# A minibinder against a Knr4/Smi1-like protein

Our target was a Knr4/Smi1-like domain-containing protein from Streptomycetaceae.

Target sequence, possibly a single domain: MSVAESWSRVMSLLREHAPADHADLPGPATEQMLAAAEERMGISLHGDLRTWLLQNNLDLPEEDVDDDVMCCGFDGFPDEGSFFLGIRAMGRLYANHPLSGGSEWREEWIPFLSDRDGWMGKFIDARDGRIGRWFVGAPTVTGEYASLAHYVDSVAEMLTRIGAGDYPVCSVAEGRLVWS

Starting minibinder: SNYIALKKNSQKVIELKKKRAKKILKKAKNSGMSPEELEKIEKNLEKEIEKLEKFLAELIEEQKEKEQ

Predicted starting complex, target first:
Amino acid sequence: MSVAESWSRVMSLLREHAPADHADLPGPATEQMLAAAEERMGISLHGDLRTWLLQNNLDLPEEDVDDDVMCCGFDGFPDEGSFFLGIRAMGRLYANHPLSGGSEWREEWIPFLSDRDGWMGKFIDARDGRIGRWFVGAPTVTGEYASLAHYVDSVAEMLTRIGAGDYPVCSVAEGRLVWS
Amino acid sequence: SNYIALKKNSQKVIELKKKRAKKILKKAKNSGMSPEELEKIEKNLEKEIEKLEKFLAELIEEQKEKEQ
Repeated sequence: MSVAESWSRVMSLLREHAPADHADLPGPATEQMLAAAEERMGISLHGDLRTWLLQNNLDLPEEDVDDDVMCCGFDGFPDEGSFFLGIRAMGRLYANHPLSGGSEWREEWIPFLSDRDGWMGKFIDARDGRIGRWFVGAPTVTGEYASLAHYVDSVAEMLTRIGAGDYPVCSVAEGRLVWS
Repeated sequence: SNYIALKKNSQKVIELKKKRAKKILKKAKNSGMSPEELEKIEKNLEKEIEKLEKFLAELIEEQKEKEQ
């Protein structure tokens, strides 16, 4: 399944179970925005990452960005305290490297999910599209998922369980995901 | 004064960072990391918070000197 198809499924599930959260999501990036991001980062984005950002560029509005954090995104999605990164947050974290010890970070690793401080998250390898993860101070894990679509499918499975009331740390209230 | 406000806000930022660090350590534990990996994560989180504490302390002292 392509990342576009997997993300469309996530959007349908979010619209069904958490419509207020779905309504708040930022829209797509433009090709011009992606080209500018590639120039600033000095690396081409993997095709899956490009395709995903053309569906939704999940940056927060400027007025909602806290000055004291490494990156900001639409909080509480896909996980408590972690969020998908839009182009601005992604570029900032990429330029500053996640706080994993620095010496382990490879230039082909582009973060697409992080906590507010850049202490943990997930990245896509720009060369092969595989998904890895980091935690500050720990050895980086590569190949946690075979592709971005595989990771996004796991988010769709989570939302299916939440909608069925079968996910103990997250429920739905007033059209929003509520983490406990 | 401005340096007093800066000091008070800095204390709130540090407290918030400490709370978030505890959540990161909990997520690492739930990810099945070894005790050795958890120790490294905890030490690095403490190091990052200590670096921020030092930076903010220097900033507060600089602001205090400017107001005197």

Every structure and outcome here was predicted by a model, and none was tested at the bench.

## Helix 2 and the target loop around G137

We began with E37F, in the binder's second helix, where the glutamate only grazed target P139. The mutation yielded a looser predicted binder than the starting design, which remained our baseline. The phenylalanine did settle against P139, as aromatic rings often do with proline, so the contacts did not explain the loss.

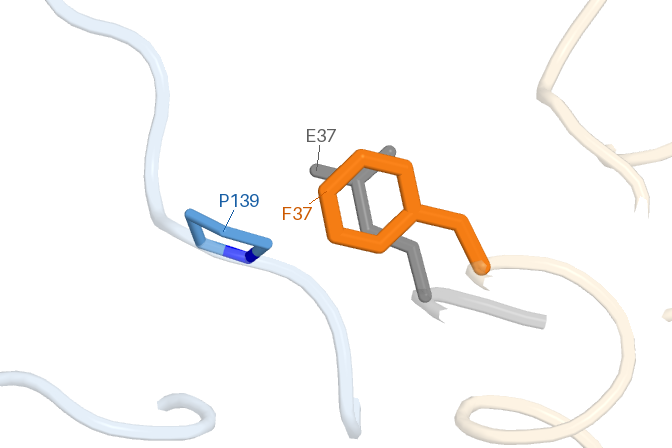
E37F beside target P139, with the old side chain in gray, the new one in orange and target residues in blue, as in all the close-ups. Throughout, dashed lines are the polar contacts of just the one model drawn; only those that persist from model to model count as bonds in the text.

Round two was K40Q, one turn along, at a lysine that brushed target G137. Under this mutation, predicted binding was better, and it entered the baseline. The glutamine was just as loosely engaged, while binder I41 traded target V136 for G137. The helix may have sat a little differently against the loop, but no clear cause emerged.

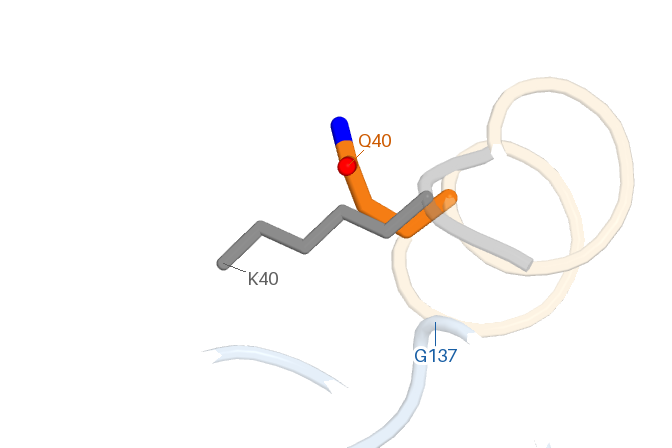
K40Q beside target G137.

## Helix 1 and the target's aspartates

Round three paired K17R with I24K. Binder K17 had formed a salt bridge with target D117 and leaned on W119, while I24 lay against target D115, W119 and M120. With both applied, predicted binding went down sharply, and the model could not place the binder with confidence. Pushing a charge into the largely nonpolar site at 24 was a plausible cause, though the two mutations were not separated.

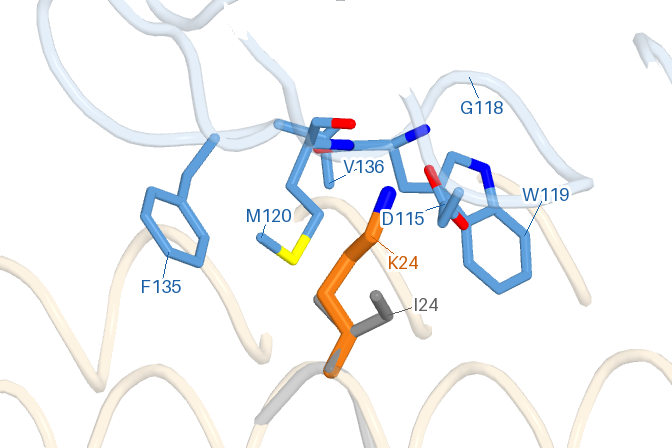
I24K, with the variant laid onto the earlier design's pose, near target D115, W119, M120 and F135.

Next came R20K. The binder's arginine had made a salt bridge with target D117 and rested against R116, despite their shared charge. The mutation yielded a binder predicted to grip far less firmly than the baseline, with no reliable bound structure. Positive charge alone was apparently not enough. Arginine's flat guanidinium group can both pair with a carboxylate and stack against another arginine, which lysine does not reproduce.

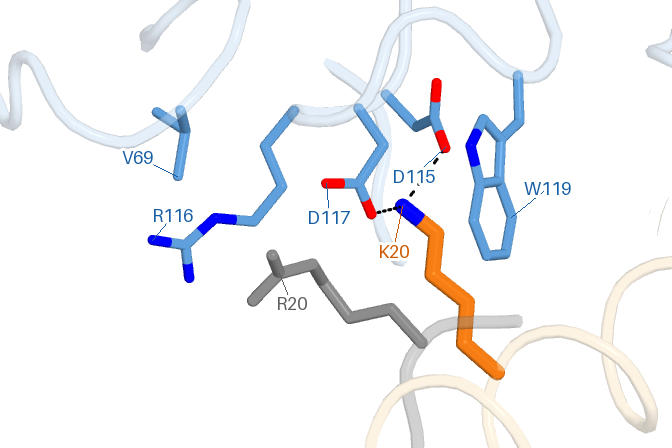
R20K near target D115, R116, D117 and W119.

In round five we tried K27Q. This binder lysine had a salt bridge to target D79, hydrogen bonds to S82 and the backbone of E80, and contact with M120. Once the mutation was introduced, the design became a much weaker binder in the prediction, and its placement was uncertain. Glutamine could still donate hydrogen bonds, so the missing charge beside this acidic loop was a likely culprit.

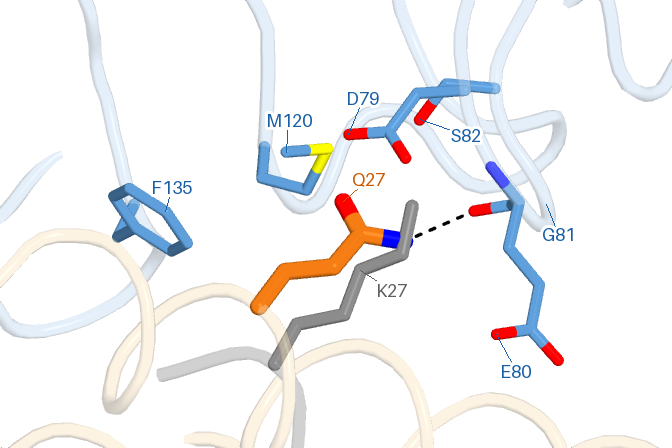
K27Q near target D79, E80, S82 and M120.

Round six, K27N, replaced the same lysine, with the same ties to target D79, E80, S82 and M120. When it was introduced, predicted binding weakened greatly, again without a dependable pose. Both neutral amides were also shorter than lysine, which suggested that the site wanted a positive charge on a long stalk. We kept K27.

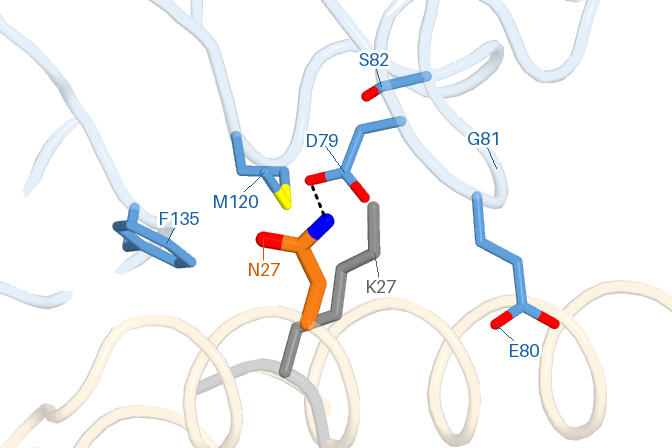
K27N near target D79, E80, S82 and M120.

## Around target F135 and W119

Round seven was I41L, in helix 2, where the isoleucine sat against target F135, G137 and A138. Applied to this binder, it yielded a far looser predicted complex, whose geometry the model could not settle. Leucine has the same volume but branches one carbon farther from the backbone, so we could infer that shape mattered here.

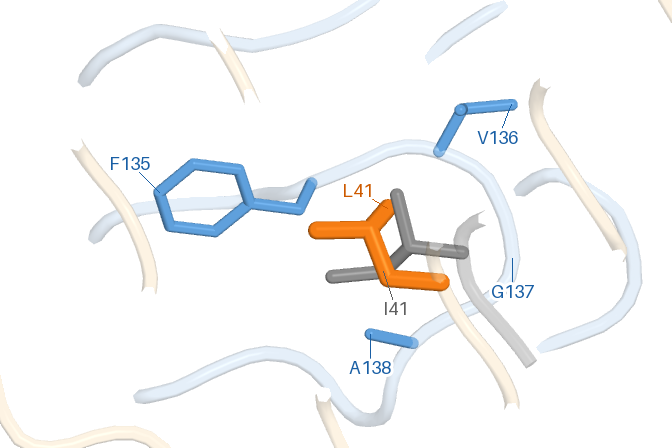
I41L near target F135, G137 and A138.

Round eight combined I24L and A28T in helix 1. I24 had touched target D115, W119 and M120, and A28 had touched F135. Under the pair, predicted binding was far worse. L24 kept W119 and M120 but exchanged D115 for F135, and T28 still met F135. Nearby, binder K27 lost its hold on target S82 and M120. Altered branching at 24 or extra bulk at 28 may have crowded the patch, and we could not say which.

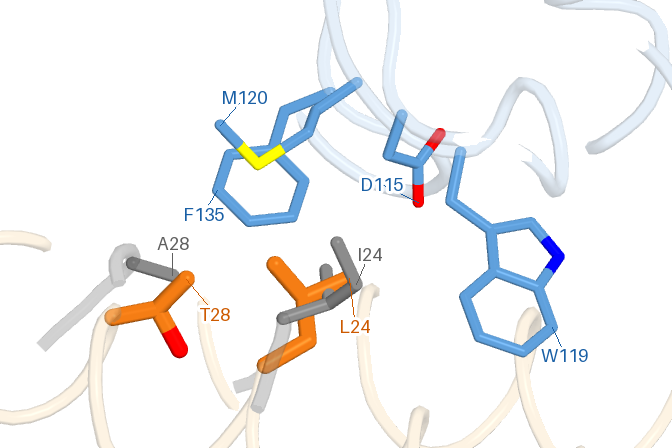
I24L and A28T near target D115, W119, M120 and F135.

Then came R20L with M33Q. R20 had engaged target R116 and D117, while M33, in the loop between the binder's helices, had covered target F135 and A138. With these applied, predicted binding fell a long way, and no trustworthy pose remained. Leucine could not make the salt bridge, and glutamine put a polar group on a nonpolar surface. Either might have been responsible, and the baseline still carried only K40Q.

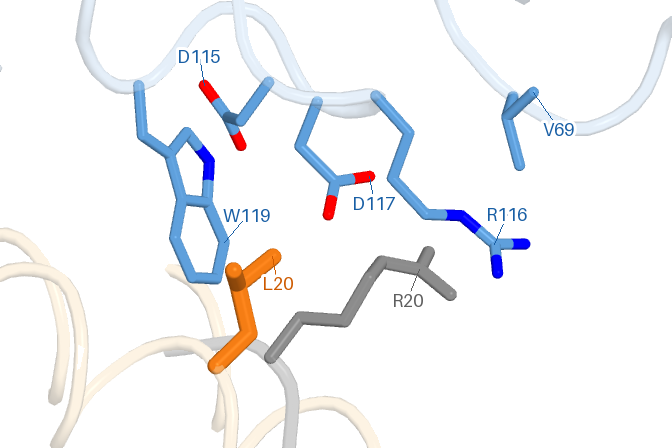
R20L near target D115, R116, D117 and W119.

## Toward target D68

Round ten was N9K, early in helix 1, at an asparagine with no consistent target contact. It yielded a binder predicted to grip more firmly than the baseline, and we carried it forward. The lysine formed a salt bridge with target D68, and binder V13 came to rest on that same residue, although K27 lost its hydrogen bond to target S82. A complementary charge at the rim had probably extended the interface.

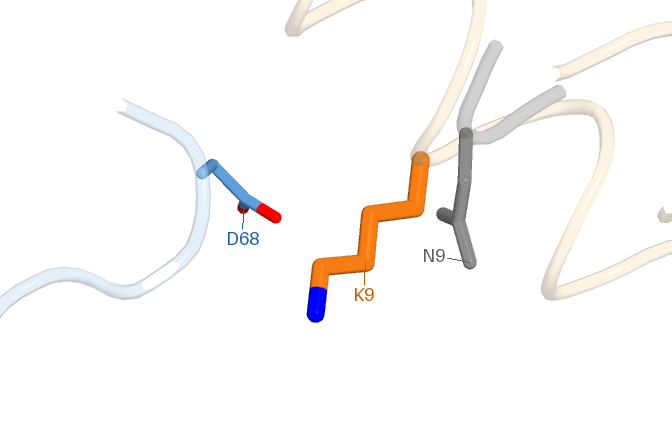
N9K beside target D68.

Round eleven brought V13I together with I41V. V13 had been touching target D68, and I41 had been lying on target F135 and A138. Once both were introduced, the design became a tighter predicted binder and our new baseline. I13 stayed on D68, and V41 only skimmed F135, V136 and A138, but binder K27 and S31 both gained contact with F135. Valine kept the branching near the backbone that leucine lacked, and its smaller size may have let helix 1 close in. Neither mutation could take the credit alone.

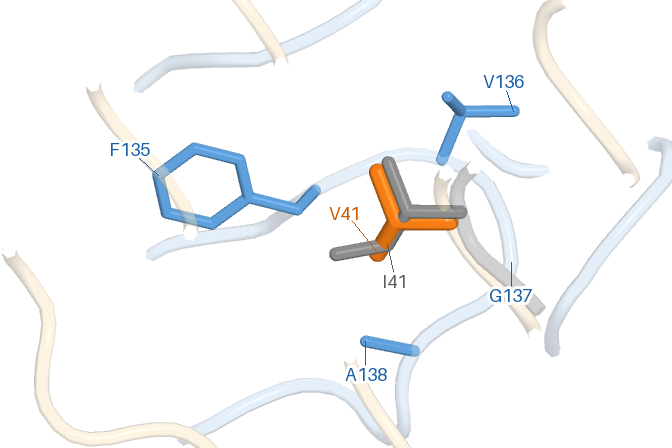
I41V near target F135, V136, G137 and A138.

## The two ends of the W119–F135 patch

In round twelve, R20H replaced the arginine that lay along target R116 and paired with D117. When it was introduced, predicted binding weakened. The histidine hydrogen-bonded to target D115 and touched W119, but the salt bridge was gone, and binder A21 lost contact with W119. The shorter, mostly neutral ring apparently could not make up for that.

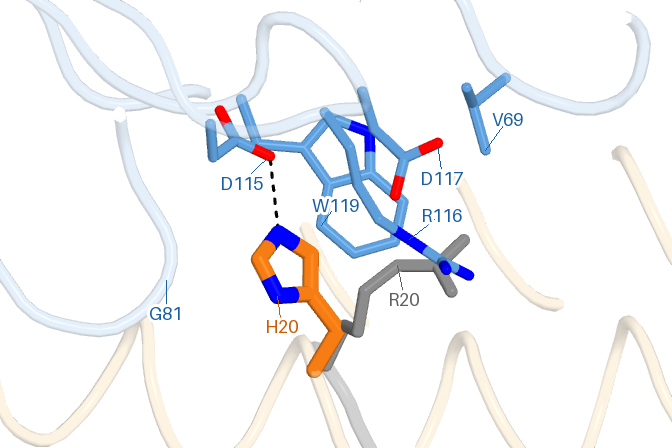
R20H near target D115, R116, D117 and W119.

Round thirteen joined S31R to I49L. S31, late in helix 1, had rested on target F135, while I49, in helix 2, had just reached target W119. Together they yielded a looser predicted binder. R31 kept F135 but brought its charge close to target R133, and L49 made no lasting contact. Binder V41 gained on F135, whereas K27 lost F135, E37 lost P139 and E48 lost W119. Repulsion from R133 was one possible cause, and thinner coverage of W119 another.

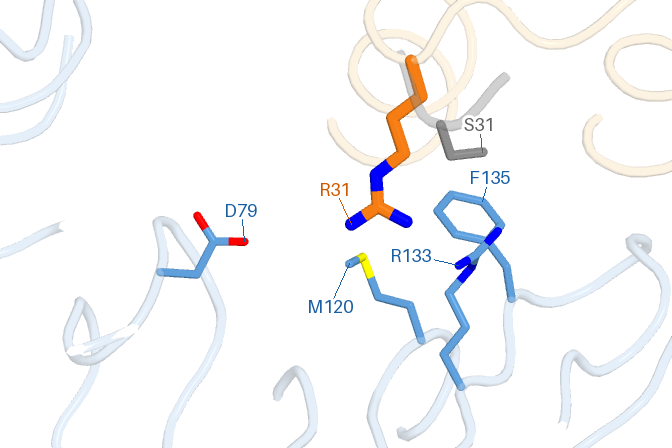
S31R near target R133 and F135.

Round fourteen was K17R with R20S. Both original binder residues had salt bridges to target D117, with K17 also against W119 and R20 against R116. Under these mutations, predicted binding was worse. R17 preserved the lysine's contacts and added a hydrogen bond to the backbone of target D68, though it approached the like-charged R116. S20 made no regular contact, and binder A21 came off W119. Losing R20 was a likely cause, given its other replacements, but K17R was never tried alone.

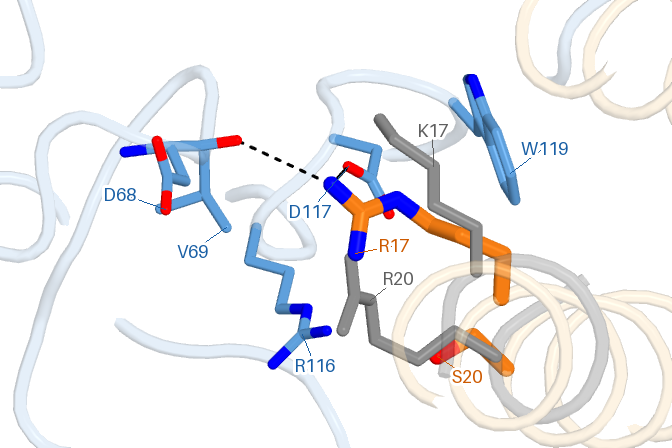
K17R and R20S near target D68, R116, D117 and W119.

## The edges of the interface

Next was M33L, at the binder's loop methionine over target F135 and A138. With it applied, predicted binding stayed about flat, and we kept the methionine. Leucine held on to F135 and let go of A138, suggesting that nonpolar cover for the ring was enough here.

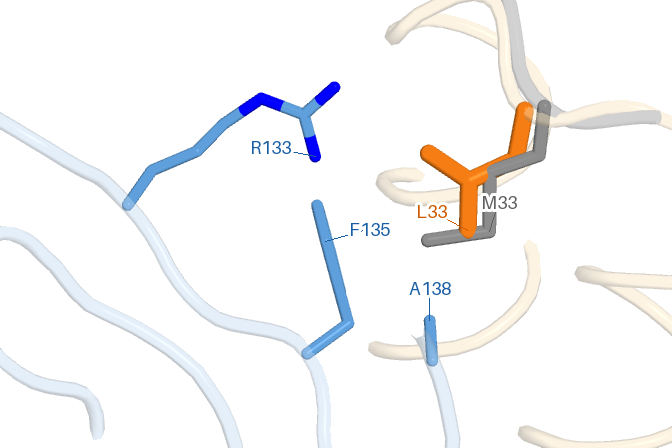
M33L near target F135 and A138.

Round sixteen, I13M, changed the binder residue resting on target D68. It yielded a binder predicted to grip about as firmly as the baseline, so I13 stayed. Methionine made the same contact, and this peripheral site seemed indifferent to which of the two shapes it held.

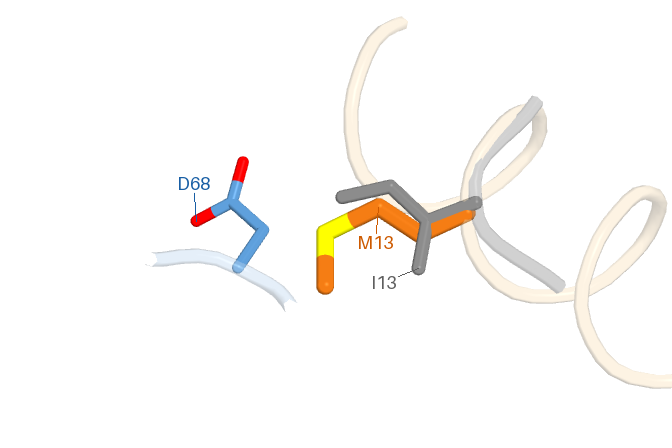
I13M beside target D68.

## Both sides of target W119

Round seventeen combined I24V in helix 1 with L45I in helix 2. By now I24 touched target D115, W119, M120 and F135, while L45 touched W119 and V136. Once these were introduced, the design became a tighter predicted binder, and both entered the baseline.

V24 gave up only D115, and I45 kept the leucine's partners. Binder E48 gained a hydrogen bond to target W119, I49 settled onto that ring, and V41 onto F135, while K27 lost its hydrogen bond to the target's E80 backbone. Compact side chains that branch near the backbone may have let the helices seat more closely. That would fit the results with lysine and leucine at 24, though every mutation there came with a partner.

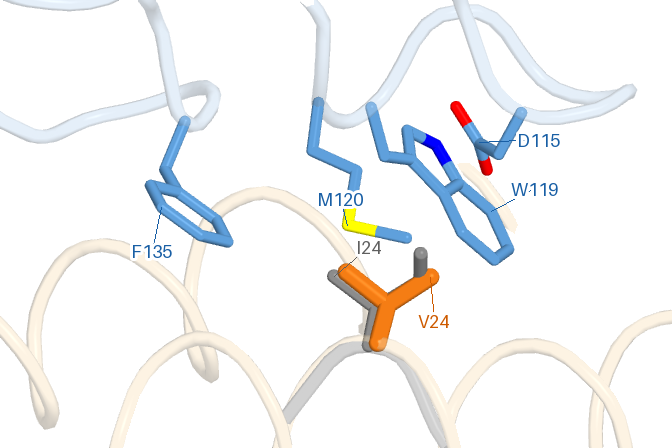
I24V near target D115, W119, M120 and F135.

In round eighteen, R20E reversed the charge of the binder residue that met target R116 and D117. When it was introduced, predicted binding weakened, and we kept the arginine. The glutamate touched target D115, R116 and W119, but sat close to the negative charges of D115 and D117. Those aspartates probably outweighed any attraction to R116.

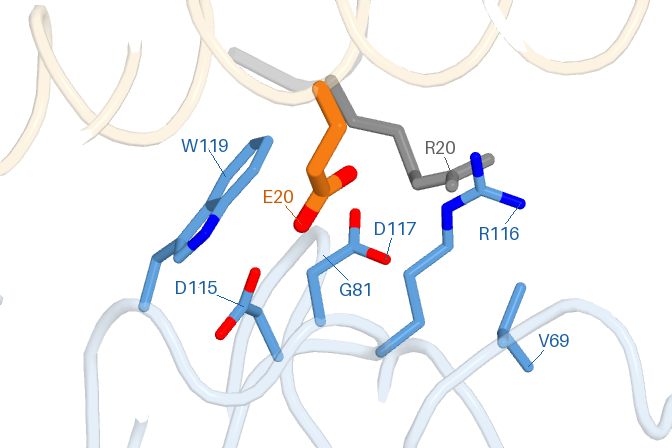
R20E near target D115, R116, D117 and W119.

## The whole interface

The best design came from round seventeen and carried N9K, V13I, I24V, K40Q, I41V and L45I. Its predicted binding was far better than the starting design's, and the model was confident in its interface.

Its sequence was: SNYIALKKKSQKIIELKKKRAKKVLKKAKNSGMSPEELEQVEKNIEKEIEKLEKFLAELIEEQKEKEQ

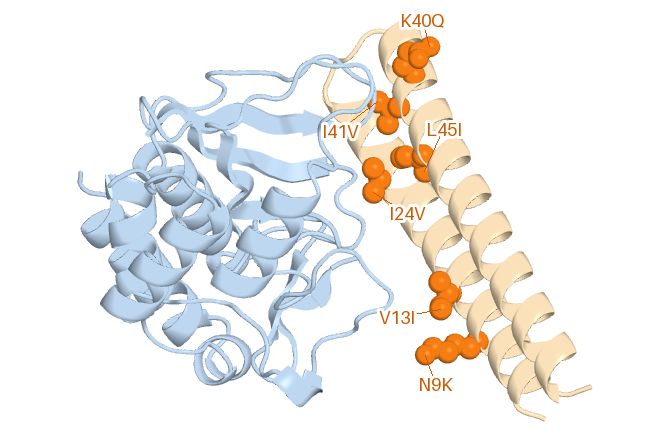
The whole final complex, with the target in pale blue, the binder in pale orange and the side chains that differ from the start as orange spheres.

So what did this target want? The predictions favored a close nonpolar fit over target W119, M120, F135 and V136. Binder V24, V41 and I45 supplied it, supported by A21, A28, S31 and I49, with E48 hydrogen-bonding to W119. Methionine or leucine served at 33. Leucine at 41 was disfavored, as were the pairs containing lysine or leucine at 24 or threonine at 28.

Around that patch, the predictions favored long, positive binder side chains facing the target's aspartates: K17 and R20 toward D117, and K27 toward D79. Every design that replaced R20 or K27 fared worse, even with lysine at 20. Lysine at 9 also helped, although its salt bridge to target D68 was not among the steady contacts of the final model.

At the edges, the predictions favored glutamine over lysine at binder position 40 and accepted isoleucine or methionine at 13. They argued against phenylalanine at 37, against a negative charge at 20 and, more tentatively, against arginine at 31 beside target R133.